# Changing an antibody against a TipAS domain

A helical methionine, surrounded by antibody side chains, marks the site on this target, a TipAS antibiotic-recognition domain-containing protein from Clostridium. All structures and binding effects here are computed, not measured.

Target: MCPLLYTNTNNKEKWGDINQETSEIFKGFAELRNSDPGSEEVQELVRRWQKYITDNFYTCTNEILSGLGLMYVEDERFKENLDKNGEGTAKLMAEAIKIYCSK

Starting antibody Fv: VH: QVKLVESGGGVVQPGRSLRLSCEASGFSSILFDNHWVRQAPGKGLEWVAVIWFPEGDKYYADSVKGRFTISRDNSKNTVFMQMDSLRAEDTAVYYCHRSHPPLGLFITYWGQGTLVTVSS VL: DIQMTQSPSTLSASVGDRVTITCRASQSISDHLAWYQQKAGKAPKLLIYKADELDSGVPSRFSGSGSETDFTLTISSLQPDDVATYYCQQLLEYPLTFGQGTKVEIK

Here is the predicted structure of the unmutated complex.
């Protein structure tokens, strides 16, 4: 659940910042979709994604993040939405998360 | 693929209780916020309750507050709604649905609903 | 509570017509609005989220617009498959209220 969507606060400016961060992260994954999932550049995007969730929604532990990575490729609706950024985005995210959470 | 199946509906007298269940099949249901939404016969949709992932914070519509309790059992991928002190106006099809907002998207899944009829 | 008022309550149009449904919030909800389609006997289906973002698999003839208090769902060319009741829902604060619905029919 997104706390900002369900709070009694008007956080329009914060929503703008949140949307920009997610767009930058997904664009990054899409641009690197043919890259090594374990590279420093890709792993930094995973760290940013985990931090984004933790800062804005809930504490995203590596256990939760690992579950999210599997869902992104195994659930057709999630995969399709992520791949709107470029075919292969969800696959890269899932593989990169798997590496990130195994460290 | 997530599939939601509600159960536990039935015909009961006013003042009685029912417990609704929403079982998820496929991928893990613990990664979603879980909601109940109801629809009285011939009427519109009414949001009823939510339980947050992962902290489990709960919120209710005023019309059910104090009488309904949402809960979940993560080991069974199941969300429940305990409905006590039922009234005629609680008669509705009850849908469970879930959402995952962290993607900046409302990826939602809906069950097919379970009918609760409260009448003497 | 935030009240969501839809209009019209019922809309009858011909195949190929442009259909417009409006939803007004009693206070600003920014872009925290979703549109749902519900066919008779079925569960609701998400069409649009964040006021103007089309859900995956939804035909491109559907679009959403608006912000703050005034929102519009548009079907650019009505098809027989679009016969349904449409609901808006605000997602800014609890309770997450729905509009009363707009029933769309073919003449």
């Amino acid at each position: 659940m997104c706390p900002l969507l369900y709070t009694n606060t008007n956080n329009k400016e914060k929503w703008g910042d949140i949307n920009q961060e997610t767009s930058e992260i997904f664009k990054g994954f899409a641009e690197l979709r043919n890259s090594d999932p374990g590279s420093e550049e890709v792993q930094e995007l995973v760290r940013r994604w985990q931090k984004y969730i933790t800062d804005n929604f809930y504490t995203c532990t590596n256990e939760i993040l690992s579950g999210l990575g599997l869902m992104y490729v195994e659930d057709e609706r999630f995969k399709e939405n992520l791949d709107k950024n470029g075919e292969g985005t969800a696959k890269l995210m899932a593989e990169a998360i798997k590496i990130y959470c195994s460290k | 693929q997530v599939k939601l199946v509600e159960s536990g509906g039935g015909v009961v007298q006013p003042g009685r209780s029912l417990r609704l269940s929403c079982e998820a099949s496929g991928f893990s249901s613990i990664l979603f916020d879980n909601h109940w939404v109801r629809q009285a016969p011939g009427k519109g949709l009414e949001w009823v309750a939510v339980i947050w992932f992962p902290e489990g914070d709960k919120y209710y519509a005023d019309s059910v507050k104090g009488r309904f309790t949402i809960s979940r059992d993560n080991s069974k991928n199941t969300v429940f709604m305990q409905m006590d002190s039922l009234r005629a106006e609680d008669t509705a099809v009850y849908y469970c649905h879930r959402s995952h907002p962290p993607l900046g998207l409302f990826i939602t899944y809906w069950g097919q609903g379970t009918l609760v009829t409260v009448s003497s | 509570d935030i009240q969501m008022t839809q209009s019209p309550s019922t809309l009858s149009a011909s195949v190929g017509d442009r259909v417009t449904i409006t939803c007004r919030a009693s206070q600003s909800i920014s872009d925290h609005l979703a549109w749902y389609q519900q066919k008779a006997g079925k569960a609701p289906k998400l069409l649009i989220y964040k006021a103007d973002e089309l859900d995956s698999g939804v035909p491109s003839r559907f679009s959403g617009s608006g912000s703050e208090t005034d929102f519009t769902l548009t079907i650019s060319s009505l098809q027989p498959d679009d016969v349904a009741t449409y609901y808006c829902q605000q997602l800014l604060e609890y309770p997450l209220t729905f509009g009363q619905g707009t029933k769309v029919e073919i003449k």

Numbering runs sequentially along each chain. Antibody residues are marked heavy-chain or light-chain, and the rest belong to the target. Each mutant is made from and compared with the template, the best design so far. Changes carry forward only when a mutant becomes the template.

## Light-chain L91M

Light-chain Leu91, in CDR-L3, grazes Leu5 and Tyr6. Will methionine let the antibody engage the target more strongly?

Result: No, about as strongly, by prediction. The antibody shifts and methionine rests against Tyr6, but heavy-chain Pro102 leaves Ile53, perhaps cancelling the gain.

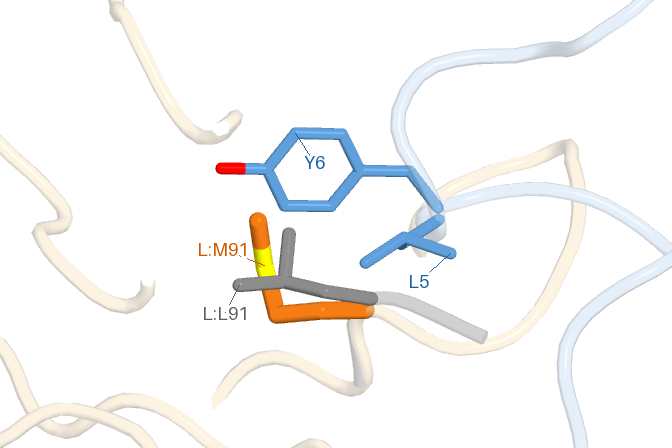
Light-chain L91M beside Leu5 and Tyr6, with the old side chain gray, the new one orange and target residues blue. In every panel, a dashed line is a polar contact in that particular model; some don't hold up in repeat predictions, and the text doesn't count them.

## Heavy-chain F106H/light-chain E93D

Heavy-chain Phe106 (CDR-H3) brushes Tyr6 and Arg77, and light-chain Glu93 (CDR-L3) brushes Thr7. Do histidine and aspartate leave binding better or worse?

Result: Neither; predicted binding looks about equal. Histidine skims Arg77, and aspartate has no stable partner. Both original side chains probably contribute little directly.

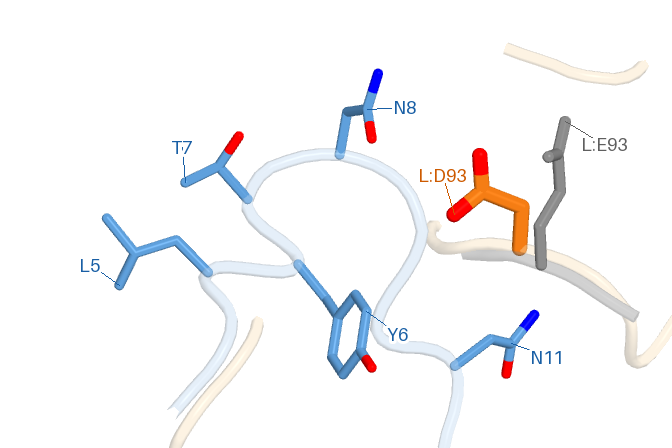
Light-chain E93D near Tyr6, Thr7 and Asn8.

## Heavy-chain P101S/L103G

In CDR-H3, heavy-chain Pro101 meets Phe57, while heavy-chain Leu103 nestles among Phe26, Trp49, Tyr72 and Phe78. What are serine and glycine likely to do to binding?

Result: They are predicted to enhance it, and this becomes the template. Serine grazes Phe57, the glycine backbone hydrogen-bonds to Tyr52, and heavy-chain Leu105 moves from Asn81 to Leu82. A more flexible loop may settle better despite lost packing, though neither change can be credited alone.

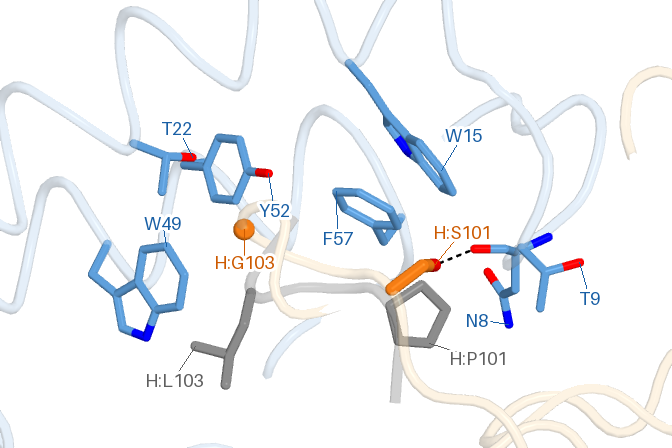
Heavy-chain P101S/L103G near Trp49, Tyr52 and Phe57.

## Heavy-chain F53E/E55F

In CDR-H2, heavy-chain Phe53 lies against Ile64, and heavy-chain Glu55 skims Met1, Tyr58 and Thr59. Will swapping them strengthen engagement?

Result: No, modelled binding weakens. Glutamate meets Tyr58, the relocated ring finds no lasting partner, and heavy-chain Phe32 loses Phe78. Removing hydrophobic cover from Ile64 may contribute.

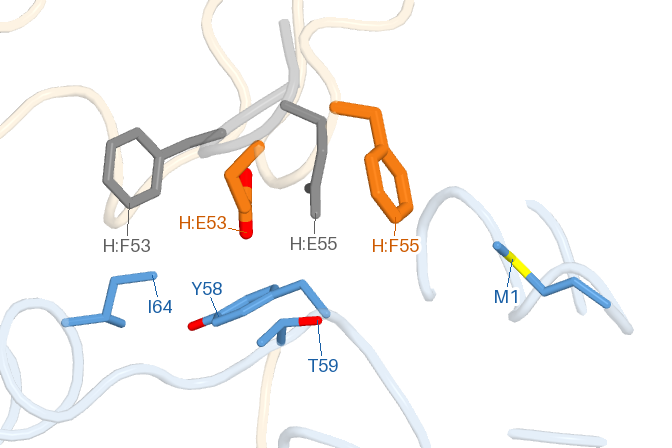
Heavy-chain F53E/E55F near Tyr58, Thr59 and Ile64.

## Heavy-chain F106R

Heavy-chain Phe106 has no stable target contact in this template. Does arginine leave binding better or worse?

Result: Worse, by prediction. Arginine forms a salt bridge with Glu13, but the antibody shifts and heavy-chain Trp52 loses Met1. The new charge pair may not repay that rearrangement.

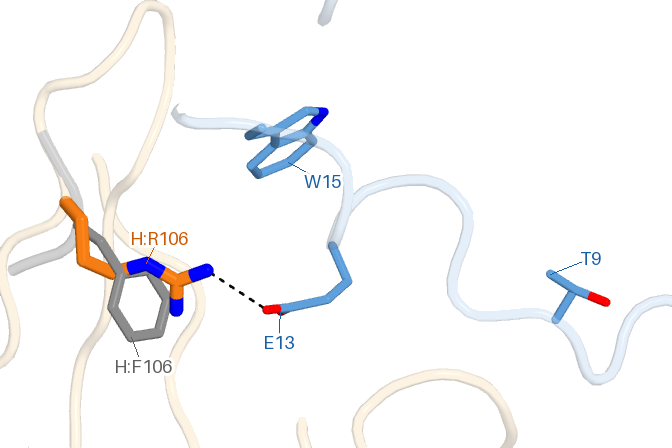
Heavy-chain F106R near Thr9, Glu13 and Trp15.

## Heavy-chain D33G/light-chain Y94F

Neither heavy-chain Asp33 (CDR-H1) nor light-chain Tyr94 (CDR-L3) now touches the target consistently. What are glycine and phenylalanine likely to do?

Result: They are expected to diminish binding. Glycine stays out of contact and phenylalanine reaches Leu5, while heavy-chain Phe32 and Phe53 lose Phe78 and Ile64, respectively. These indirect losses may outweigh the gain.

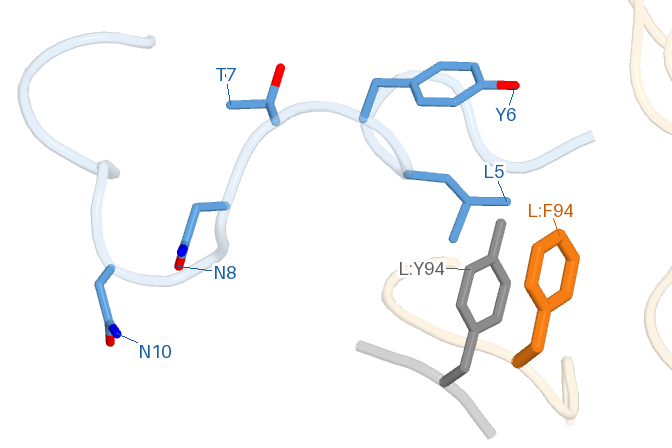
Light-chain Y94F near Leu5 and Tyr6.

## Heavy-chain S99H

Heavy-chain Ser99, in CDR-H3, lacks a steady target partner. Will histidine let the antibody engage more strongly?

Result: No, computed binding is about as strong. The larger side chain also finds no partner, which may explain the lack of effect.

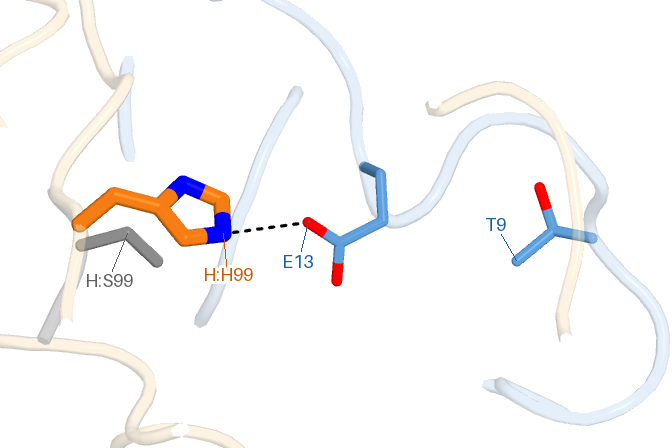
Heavy-chain S99H with Thr9 and Glu13.

## Heavy-chain H35L/light-chain K50D

Heavy-chain His35 (CDR-H1) makes no lasting target contact, and light-chain Lys50 (CDR-L2) just reaches Asn19. Is binding better or worse with leucine and aspartate?

Result: Worse, as modelled. The antibody shifts, leucine remains unengaged and aspartate brushes Trp15. These faint contacts do not explain the decline.

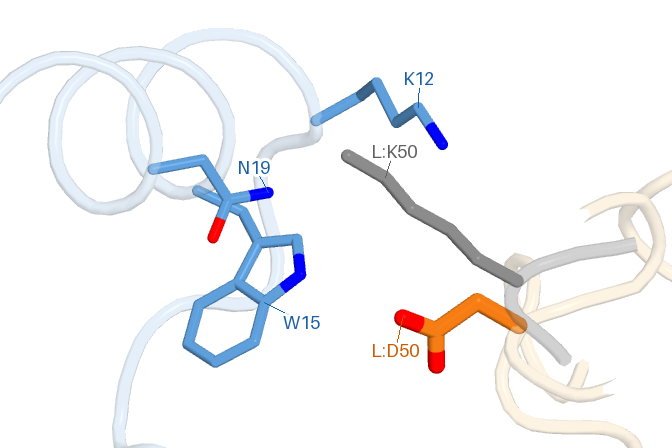
Light-chain K50D near Lys12, Trp15 and Asn19.

## Heavy-chain L105V

Heavy-chain Leu105, in CDR-H3, sits against Phe26, Phe78 and Leu82. What is valine likely to do?

Result: It diminishes predicted binding. Valine meets Asn81 instead, apparently too short to reach the hydrophobic cluster.

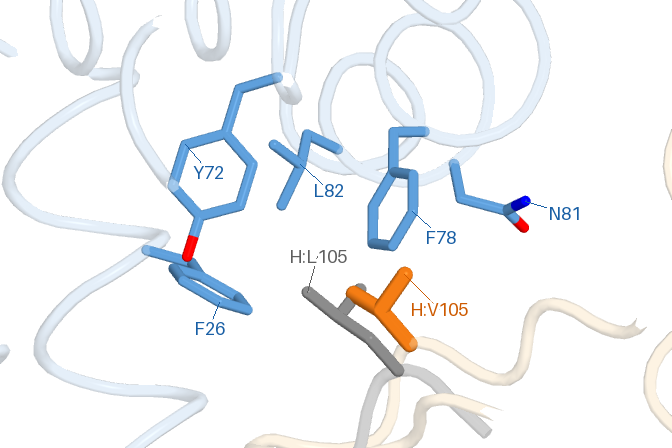
Heavy-chain L105V near Phe26, Phe78, Asn81 and Leu82.

## Heavy-chain L31Y

Heavy-chain Leu31, in CDR-H1, covers a helix face formed by Ile64, Gly67, Leu68 and Met71. Will tyrosine engage it more strongly?

Result: Yes, modelled binding is stronger, and this becomes the template. The partners stay the same, but a broad ring may fit better over the space left by Gly67, which has no side chain.

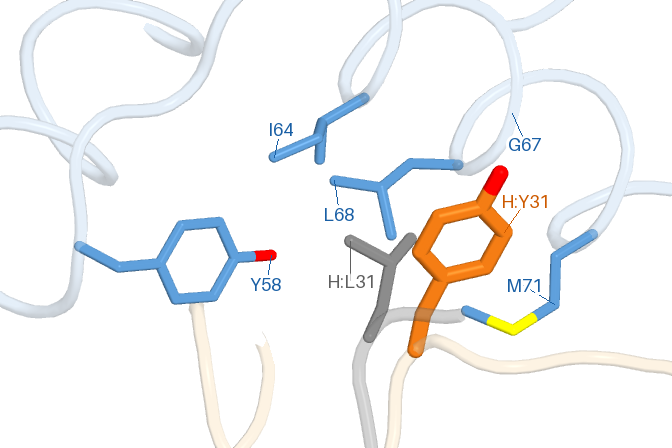
Heavy-chain L31Y beside Ile64, Gly67, Leu68 and Met71.

## Heavy-chain G104L/light-chain S30I

Heavy-chain Gly104 (CDR-H3) grazes Tyr52, and light-chain Ser30 (CDR-L1) grazes Lys12. Do leucine and isoleucine leave binding better or worse?

Result: Better, by prediction, making this the template. Leucine settles against Trp15, Asn19 and Thr22, and isoleucine against Lys12. Heavy-chain Phe27, Ser29 and Trp52 also gain contacts. Burying more nonpolar surface probably helps, though each change's share is unknown.

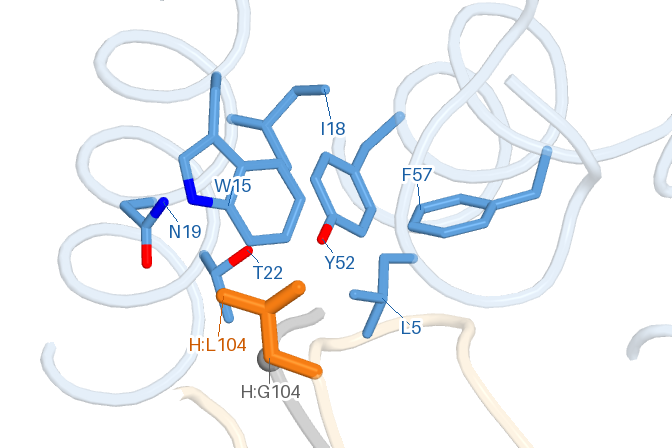
Heavy-chain G104L near Trp15, Asn19, Thr22 and Tyr52.

## Heavy-chain Y31L/F106R

Heavy-chain Tyr31 covers Ile64, Gly67, Leu68 and Met71, while heavy-chain Phe106 now brushes Trp15. What are leucine and arginine likely to do?

Result: They greatly diminish predicted binding. Leucine misses Ile64, and arginine has no stable partner. Each residue fares worse in its earlier single-change comparison, so both plausibly contribute.

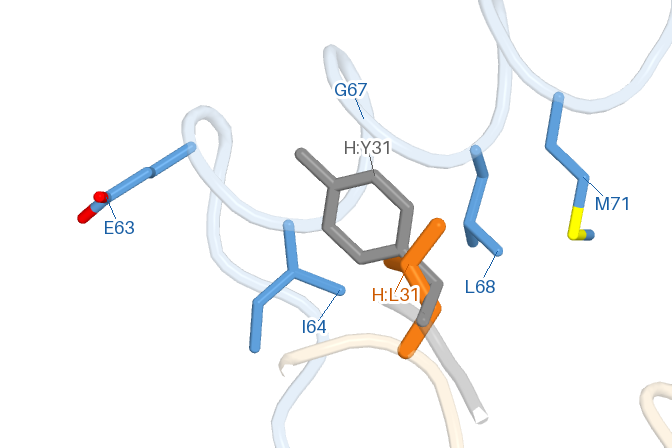
Heavy-chain Y31L beside Ile64, Gly67, Leu68 and Met71.

## Heavy-chain Y31F/I107M

Heavy-chain Tyr31 spans that same helix face, and heavy-chain Ile107 (CDR-H3) rests on Arg77 and Phe78. Will phenylalanine and methionine strengthen engagement?

Result: No, computed binding is far weaker. The antibody shifts and phenylalanine loses Met71, although methionine adds Asn81. The tyrosine hydroxyl or the branched shape of isoleucine may help seat the loops, but this mutant cannot separate them.

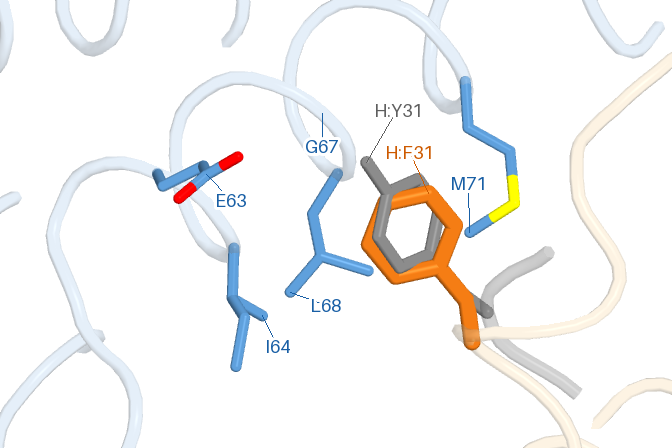
Heavy-chain Y31F beside Ile64, Gly67, Leu68 and Met71.

## Heavy-chain Y109F

Heavy-chain Tyr109, in CDR-H3, hydrogen-bonds to Asp75 and leans on Arg77. Does phenylalanine leave binding better or worse?

Result: Worse, as modelled. The ring keeps Arg77 but cannot hydrogen-bond to Asp75, suggesting that the hydroxyl matters.

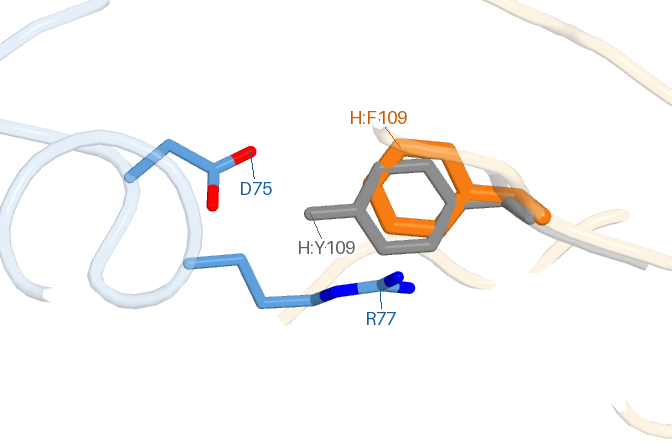
Heavy-chain Y109F beside Asp75 and Arg77.

## Heavy-chain Y31N/G103N

Heavy-chain Tyr31 lies along the helix from Ile64 to Met71, while heavy-chain Gly103 skims Thr22, Phe26, Trp49, Tyr52 and Phe57. What is asparagine at both positions likely to do?

Result: It is expected to diminish binding, and the antibody adopts a different pose. Heavy-chain Asn31 hydrogen-bonds to the Ile64 backbone and keeps the other helix contacts, while heavy-chain Asn103 only grazes Gly16. Losing either the ring or glycine's flexibility could be responsible.

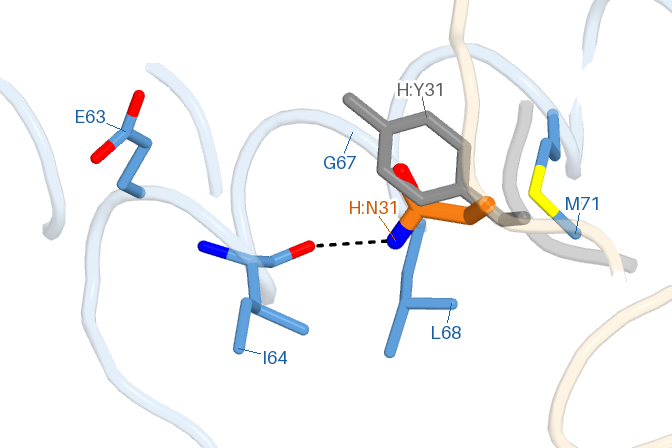
Heavy-chain Y31N beside Ile64, Gly67, Leu68 and Met71.

## Heavy-chain T108A/light-chain S56G

Heavy-chain Thr108 (CDR-H3) makes a backbone hydrogen bond to Arg77, and light-chain Ser56 (CDR-L2) brushes Glu80. Will alanine and glycine let the antibody engage more strongly?

Result: No, far less strongly, by prediction. The Arg77 bond disappears, glycine skims Glu80 and Asn81, and heavy-chain Pro102 and Leu104 lose Ile53 and Thr22, respectively. Alanine has the same backbone atoms, so altered loop positioning is a plausible cause.

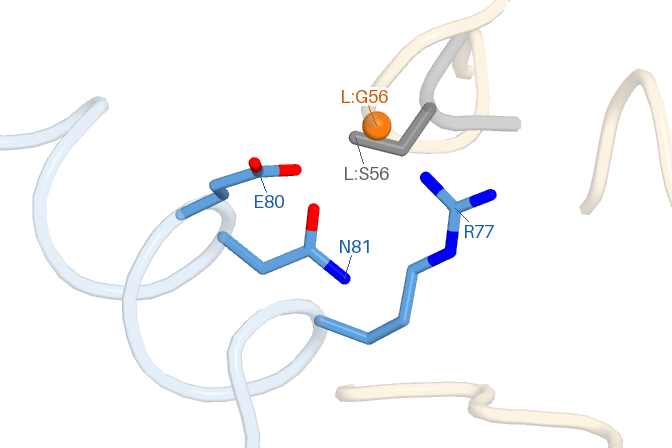
Light-chain S56G near Arg77, Glu80 and Asn81.

## What the target wants

The best design carries heavy-chain L31Y/P101S/L103G/G104L and light-chain S30I. It is predicted to bind far better than the starting antibody, with a confidently modelled interface.

Its sequence: VH: QVKLVESGGGVVQPGRSLRLSCEASGFSSIYFDNHWVRQAPGKGLEWVAVIWFPEGDKYYADSVKGRFTISRDNSKNTVFMQMDSLRAEDTAVYYCHRSHSPGLLFITYWGQGTLVTVSS VL: DIQMTQSPSTLSASVGDRVTITCRASQSIIDHLAWYQQKAGKAPKLLIYKADELDSGVPSRFSGSGSETDFTLTISSLQPDDVATYYCQQLLEYPLTFGQGTKVEIK

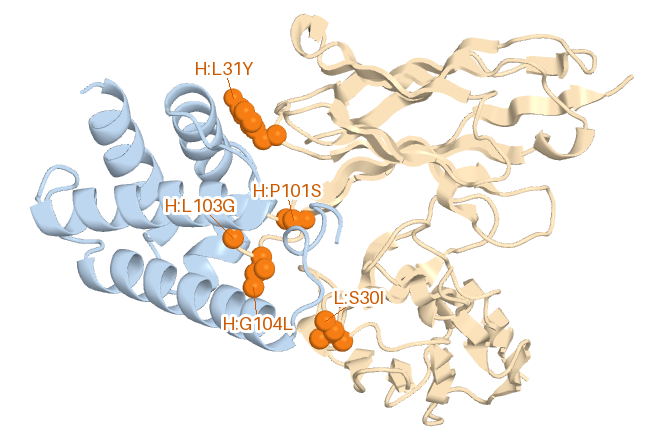
The final complex, with the target pale blue, the antibody pale orange and side chains that differ from the start as orange spheres.

The predictions favor aromatic cover around Ile64 and Met71, supplied by heavy-chain Tyr31 alongside heavy-chain Phe27, Phe32 and Phe53. In CDR-H3, they favor the small heavy-chain pair Ser101 and Gly103, with heavy-chain Leu105 long enough to reach Phe26, Phe78 and Leu82. Nonpolar heavy-chain Leu104 and light-chain Ile30, taken together, suit the helix bearing Lys12 and Trp15.

Polar anchors complete the modelled interface: heavy-chain Tyr109 offers its hydroxyl to Asp75, while the heavy-chain Thr108 backbone and light-chain Asp55 hold Arg77.

The predictions argue against shortening heavy-chain Leu105, replacing heavy-chain Tyr31 or Tyr109, or placing arginine at heavy-chain position 106. Even a new salt bridge can accompany weaker predicted binding when packing elsewhere is lost.